User: The site on this DUF559 domain-containing protein from Alphaproteobacteria mixes exposed nonpolar side chains with charged ones, many of them arginines. How does a binder cover such a surface without stranding charges away from water? I have a 94-residue minibinder to start from.

Target: MDDWLHSRAKAMRREPALYERRLWAILRDRRLEGLKFRRQVVIGRYVADFVCLRHRLVVEADGPHHDDRAEDAARDDWLRGQSFQVLRFPNQQIENRPHEVLTAIIAATNEKLTRD

Starting binder: MTEEERERAQDEKTGRVKEFVERRSGLLRRLEEGGEIKLDADILRFAIAVLGMARDLINAQLKKANKKNRKKLKKLLKKVEKYLAKAQKEFAAA

Predicted structure:
């Protein structure tokens, strides 16, 4: 049994779509200050959870995965090399402190609401 | 920056935060009514996120607000905290 099959079974038990769905509920329909986010956007060889193209901002829910940390770092480095900003939020933060998620996204887009 | 420029900047920031909350008036009305149709968890999560952000912005601004804006911000904070508590309570019950 290879590592990929074991990793997929583990990821399925943690319901990886739940936190993506919760984050999408915050971002959809331009409800956050008119920002347009798209889901499951292909950039190079990667599929990004959410992208605001106008601000070149990638937003990711930090879900379970076999090599999440190492592959996340390589992926984020590559995306940043393509002039994207990458914000990654732990599932616990999305669930328990969603206002912090909103604050970080607004700050990354330089919206006047959070600036002095 | 002159004193007049600082006052104008404070007025503008207070106005932006107030407008941010006012754009959610429909959501606040639904929370206040507690209608026959229960708000779903996704809507409640959005309410908690946006009202929590508003609370934090208001508290940050209160630290440096002049007397005029401080009164306006305290009134707004009371409203935001009321509806945040309602959303949190309803979410915990869902």

Expert: It begins by dividing the work between helices. Binder helix 2 lays F46, A49, M53 and L57 across the target's I26, P98, L102, I106 and L113, while helix 1 offers R23 and R24 to the target's E33 and hydrogen bonds to the backbone near the target's C terminus. However plausible they sound, all structures and binding effects here are computed, not measured.

User: Does the mutant with R to D at position 16 bind less or more avidly than the starting design?

Expert: Less avidly, by prediction. On binder helix 1, R16 rests against the target's K112 and hydrogen bonds to the backbone of K112 and R115. With aspartate, the binder has no reliable modelled placement, perhaps because a short acid cannot reach or donate to those backbone groups. The start remains the running best.

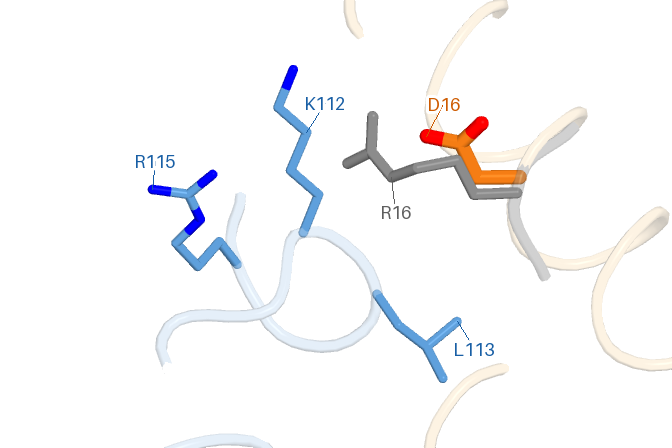
R to D at position 16, overlaid on the earlier pose, with the old side chain gray, the new one orange and target K112, L113 and R115 blue. Throughout, dashed lines are the polar contacts of just the one model drawn; a bond that most other predictions lack is treated as absent in the text.

User: Do V to L at position 50 and D to H at position 56 together make the binder stickier?

Expert: No, far less sticky in the prediction. On helix 2, V50 only grazes the target's L102, as D56 does the target's H99, and the mutant cannot be placed with confidence. Larger side chains may crowd this face, but neither mutation can be blamed separately. Both are dropped.

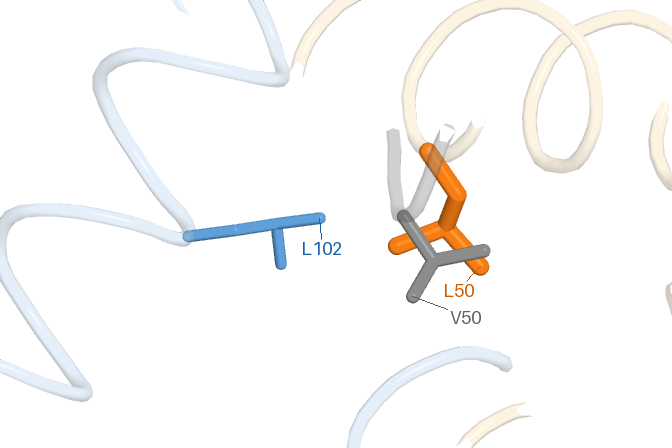
V to L at position 50, beside target L102.

User: What is the effect on binding of I to E at position 43?

Expert: Positive, and predicted to be large. I43 on helix 2 makes no lasting contact, whereas glutamate forms salt bridges with the target's loop residues R28 and R31. Matching those positive charges seems to outweigh the loss of a hydrogen bond from binder K13 to the backbone of target R115. This mutant becomes the running best.

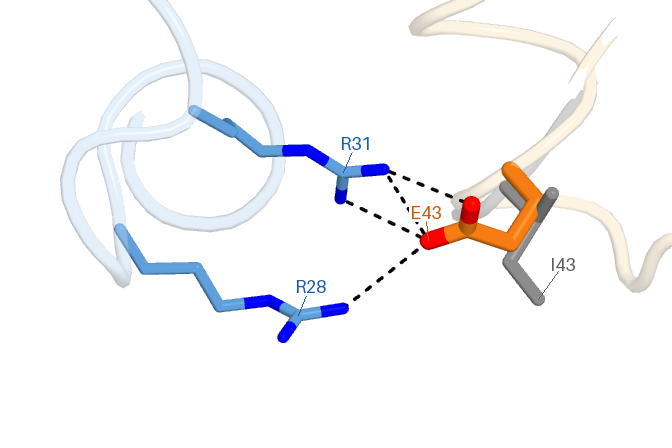
I to E at position 43, with target R28 and R31.

User: Is the mutant with R to I at position 16 worse at binding than the running best?

Expert: Yes, it is computed to be far worse. Here R16 hydrogen bonds to the backbone of target K112 and leans on K112 and L113. Isoleucine leaves the pose uncertain. Like aspartate, it lacks arginine's reach and hydrogen bond donors, which may explain both results. R16 stays.

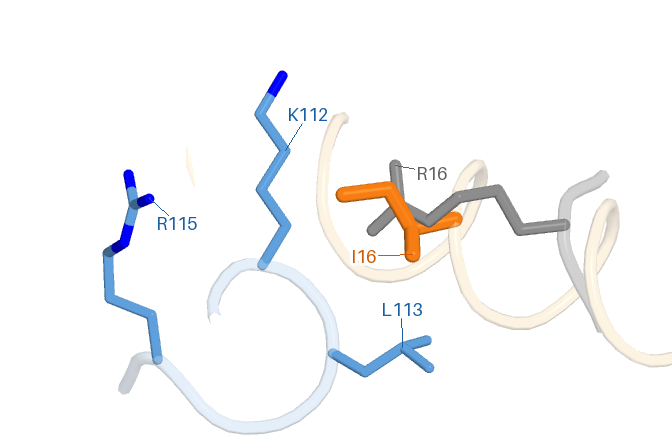
R to I at position 16, near target K112, L113 and R115.

User: Might R to N at position 55 be expected to weaken binding?

Expert: Yes, much poorer binding is expected. R55 on helix 2 merely brushes the target's H99, and asparagine holds no steady contact. Farther away, binder E43 loses its salt bridges to target R28 and R31. That could account for the cost, though the local contacts do not explain why it happens. The mutation is set aside.

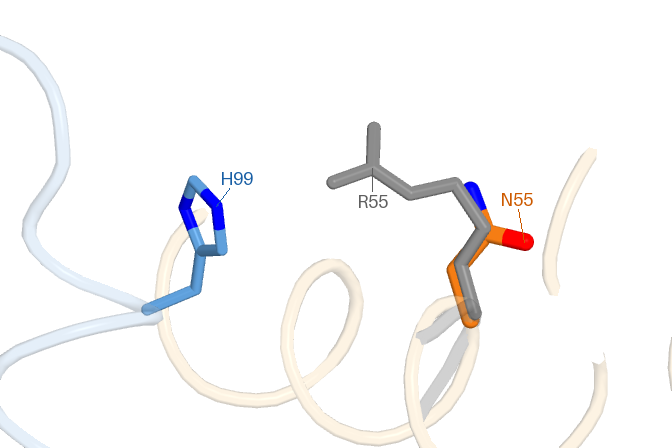
R to N at position 55, beside target H99.

User: With K to R at position 13 and F to W at position 46, does the binder hold on less or more avidly?

Expert: About equally avidly, as modelled. Either basic residue at position 13 on helix 1 lies against target D116, and either aromatic at position 46 covers target I26 and R31. Binder M53 loses touch with target L113, but the pair of conservative mutations has little net effect. The running best is unchanged.

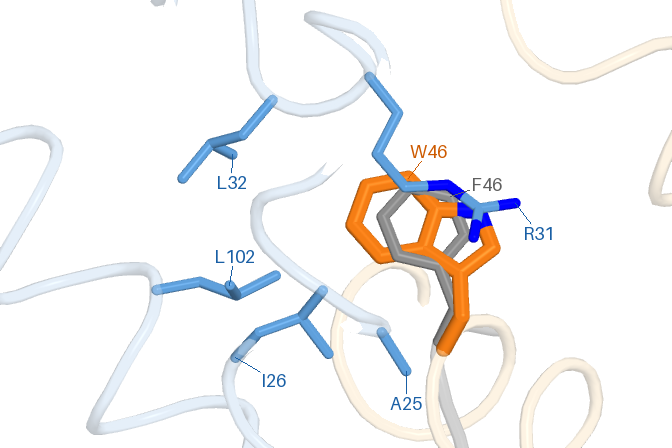
F to W at position 46, among target A25, I26, R31, L32 and L102.

User: Does G to K at position 52 make the binder stickier?

Expert: No, it is predicted to be much less sticky. G52 on helix 2 lies just within reach of target H99, and the lysine mutant finds no dependable pose. Glycine probably allows a close approach that a long, charged side chain obstructs. G52 is kept.

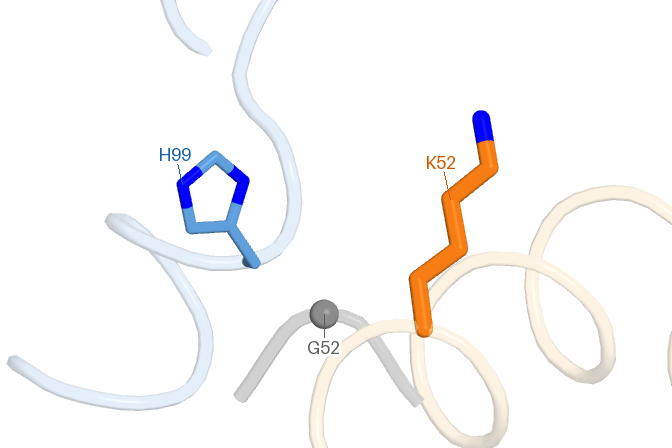
G to K at position 52, next to target H99.

User: What does R to F at position 45 do for binding?

Expert: Positive, says the prediction. R45 on helix 2 forms a salt bridge with target E95, but also presses against the like charge of target R22. Phenylalanine gives up the bridge and nestles among the target's R22, I26, I94 and P98. Relieving repulsion and burying nonpolar surface probably both help. This is the new running best, with E43 carried along.

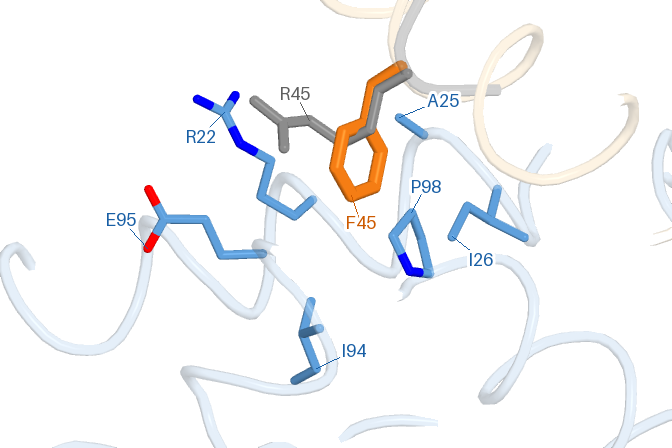
R to F at position 45, among target R22, I26, I94, E95 and P98.

User: Is the mutant with F to Y at position 20 a worse binder than the running best?

Expert: Yes, worse as computed. F20 on helix 1 lies against target E33 and L113. Tyrosine keeps only L113, and binder R24 loses its hydrogen bond to the backbone of target R31. The added hydroxyl may nudge the ring and its neighbours out of place, so F20 stays.

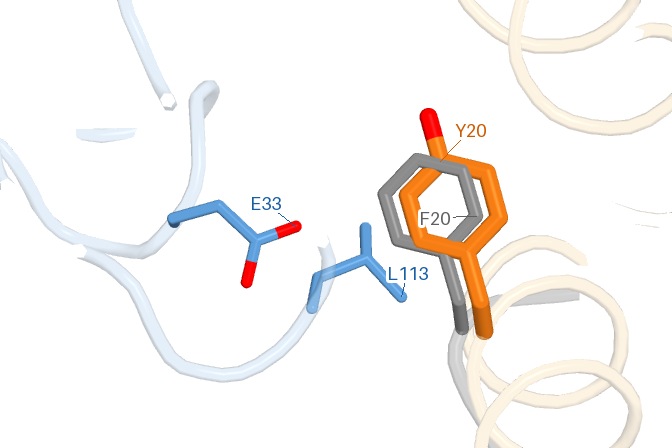
F to Y at position 20, with target E33 and L113.

User: Might the mutant with R to K at position 8 bind more poorly?

Expert: No, similar binding is expected. Neither residue at this helix 1 position keeps contact with the target, and the positive charge is preserved. The running best retains R8.

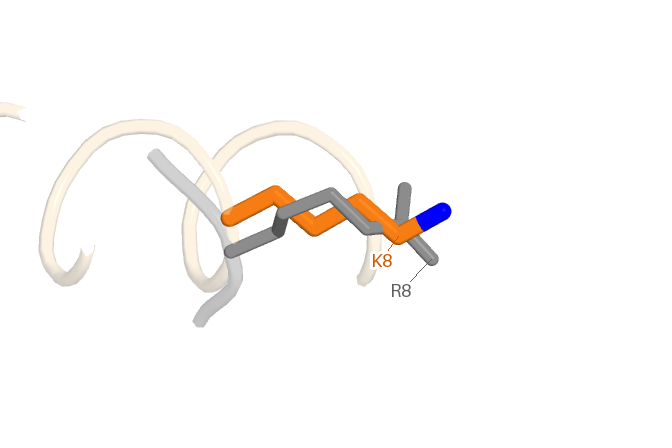
R to K at position 8, with no target residue near enough to draw.

User: Does D to E at position 42 make it bind less or more avidly?

Expert: About equally avidly, by prediction. D42 on helix 2 sits against target A25 and forms a salt bridge with target R21. Glutamate keeps the A25 contact without the bridge, which suggests that this particular pairing is dispensable. D42 remains in place.

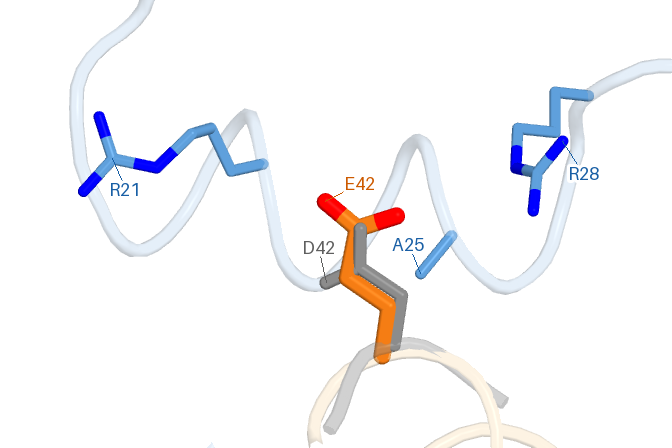
D to E at position 42, near target R21, A25 and R28.

User: Do R to M at position 23 and F to V at position 46 make it stickier?

Expert: No, the modelled binder is less sticky. Methionine cannot maintain R23's salt bridge to target E33, and the smaller valine touches target A25 and I26 where F46 spans I26 and R31. Binder D42 also leaves target A25, and binder E43 loses target R28 and R31. Either mutation could be responsible, and neither is kept.

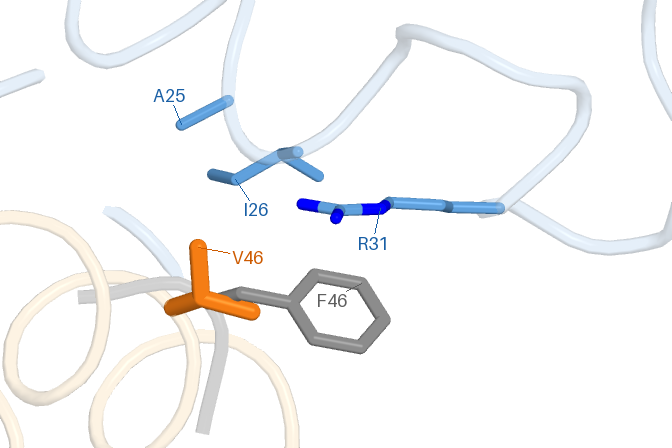
F to V at position 46, with target A25, I26 and R31.

User: What is the effect of combining F to Y at position 20 with A to E at position 49?

Expert: Strongly negative, in the prediction. In the running best, F20 meets target E33 and L113, while A49 tucks against target I26, P98 and L102. The mutant has no trustworthy pose. Since the tyrosine alone costs less, the glutamate probably adds to the damage by forcing bulk and charge into a tight nonpolar spot. Both are discarded.

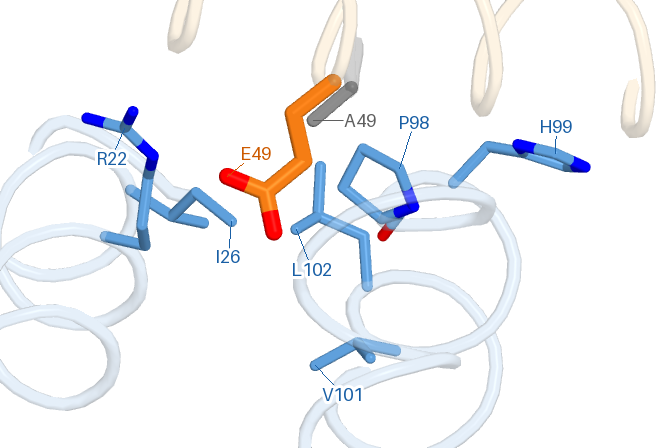
A to E at position 49, overlaid on the earlier pose, among target R22, I26, P98, H99, V101 and L102.

User: Is binding worse with L to V at position 57?

Expert: Yes, predicted binding is worse. L57 on helix 2 reaches the target's L113 and T114, whereas valine makes no sustained contact. Both are nonpolar, so the missing length is the likely cause. L57 stays.

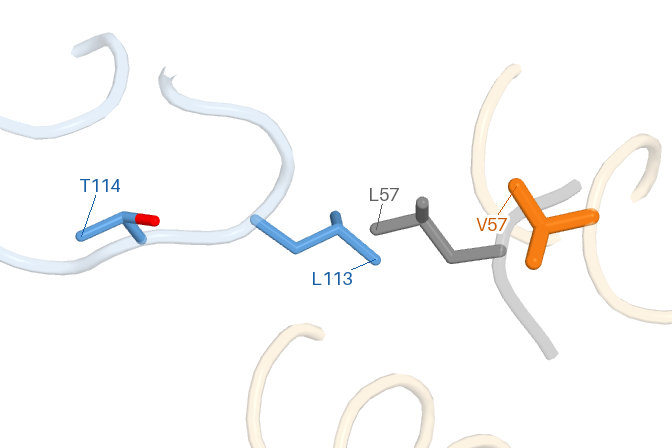
L to V at position 57, beside target L113 and T114.

User: Might D to M at position 42 be expected to give poorer binding?

Expert: Yes, far poorer binding is expected. Methionine still touches target A25, but the bridge to target R21 disappears. So do binder E43's bridges to target R28 and R31, and the contact of F91 on binder helix 3 with target R22. Glutamate gives up the R21 bridge harmlessly, so what matters is probably negative charge near these arginines. D42 is retained.

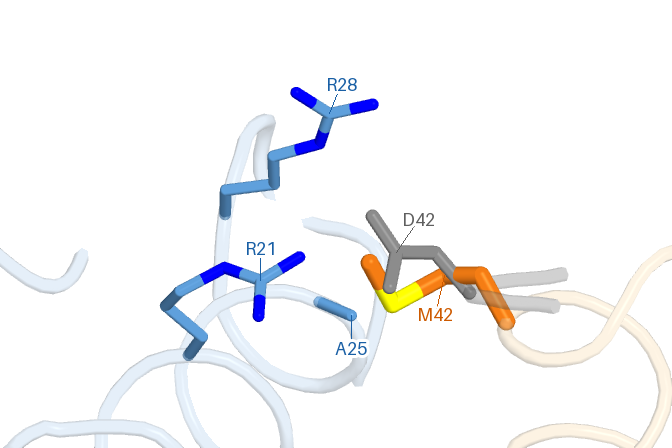
D to M at position 42, near target R21, A25 and R28.

User: Does the mutant with F to H at position 20 and R to Y at position 55 bind less or more avidly?

Expert: Less avidly, as computed. Histidine only skims target E33 and L113, where F20 packs, and tyrosine loses the hydrogen bond that R55 makes to target H99 in the running best. Binder R24 also lets go of the backbone of target R31. Both positions lose contacts, so the cost cannot be apportioned. The running best stands.

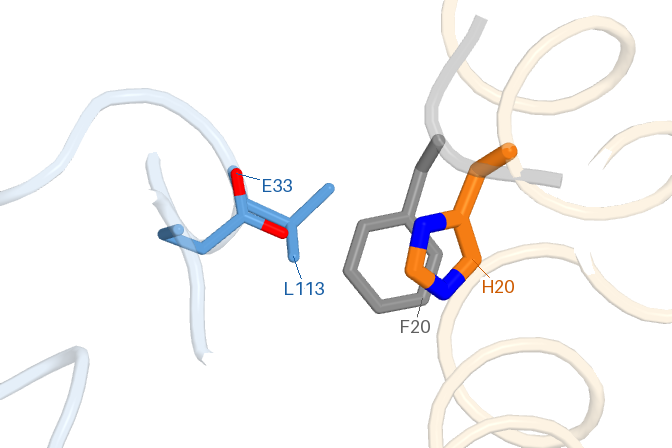
F to H at position 20, with target E33 and L113.

User: Do R to H at position 24 and A to R at position 60 make the binder stickier?

Expert: Yes, it is predicted to be stickier. Histidine surrenders R24's salt bridge to target E33 and hydrogen bond to the backbone of target R31, keeping only a light touch on each. On helix 2, however, R60 forms a salt bridge with target D116, where alanine has no stable contact. That bridge is a plausible source of the gain, although neither mutation appears alone. Both enter the running best.

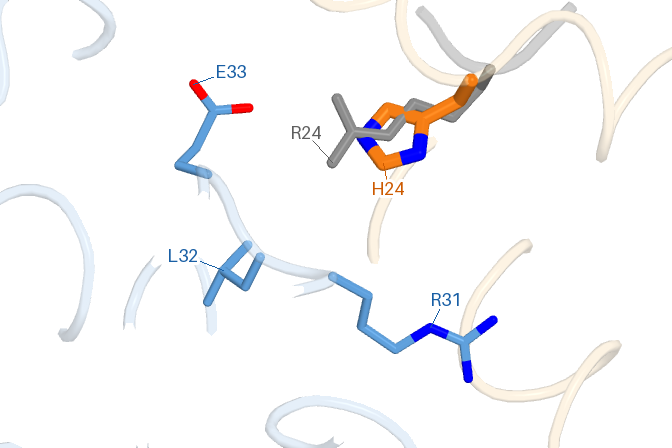
R to H at position 24, near target R31, L32 and E33.

User: Which design comes out best overall?

Expert: That one, with a confidently modelled interface and far better predicted binding than the start. It carries R to H at position 24, I to E at position 43, R to F at position 45 and A to R at position 60.

Final binder: MTEEERERAQDEKTGRVKEFVERHSGLLRRLEEGGEIKLDADELFFAIAVLGMARDLINRQLKKANKKNRKKLKKLLKKVEKYLAKAQKEFAAA

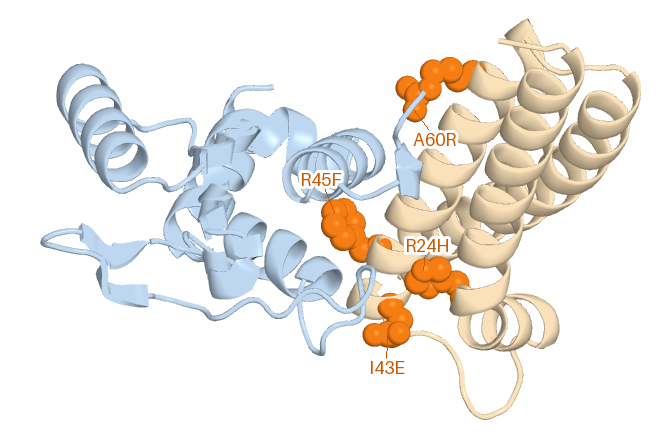
The whole final complex, with the target pale blue, the binder pale orange and side chains that differ from the start as orange spheres.

User: So what does this target want from a binder?

Expert: The predictions favor a nonpolar centre bordered by complementary charges. On binder helix 2, that means phenylalanine at 45, an aromatic at 46, small residues at 49 and 52, and the reach of M53 and L57, together covering the target from I26 and P98 to L113. Acids at binder positions 42 and 43 suit the target's R21, R28 and R31. Toward the other end, the favored design keeps R55 and, in company with H24, offers R60 to target D116. On helix 1, it holds R16 against target K112, F20 against target L113 and R23 opposite target E33.

The same predictions argue against positive charge beside target R22, added bulk or charge where helix 2 approaches closely, more polar rings at binder position 20 and shorter side chains at 16 or 57. They also favor checking beyond the mutated position, since several poorer mutants lose the salt bridges of binder E43 while leaving that residue unchanged.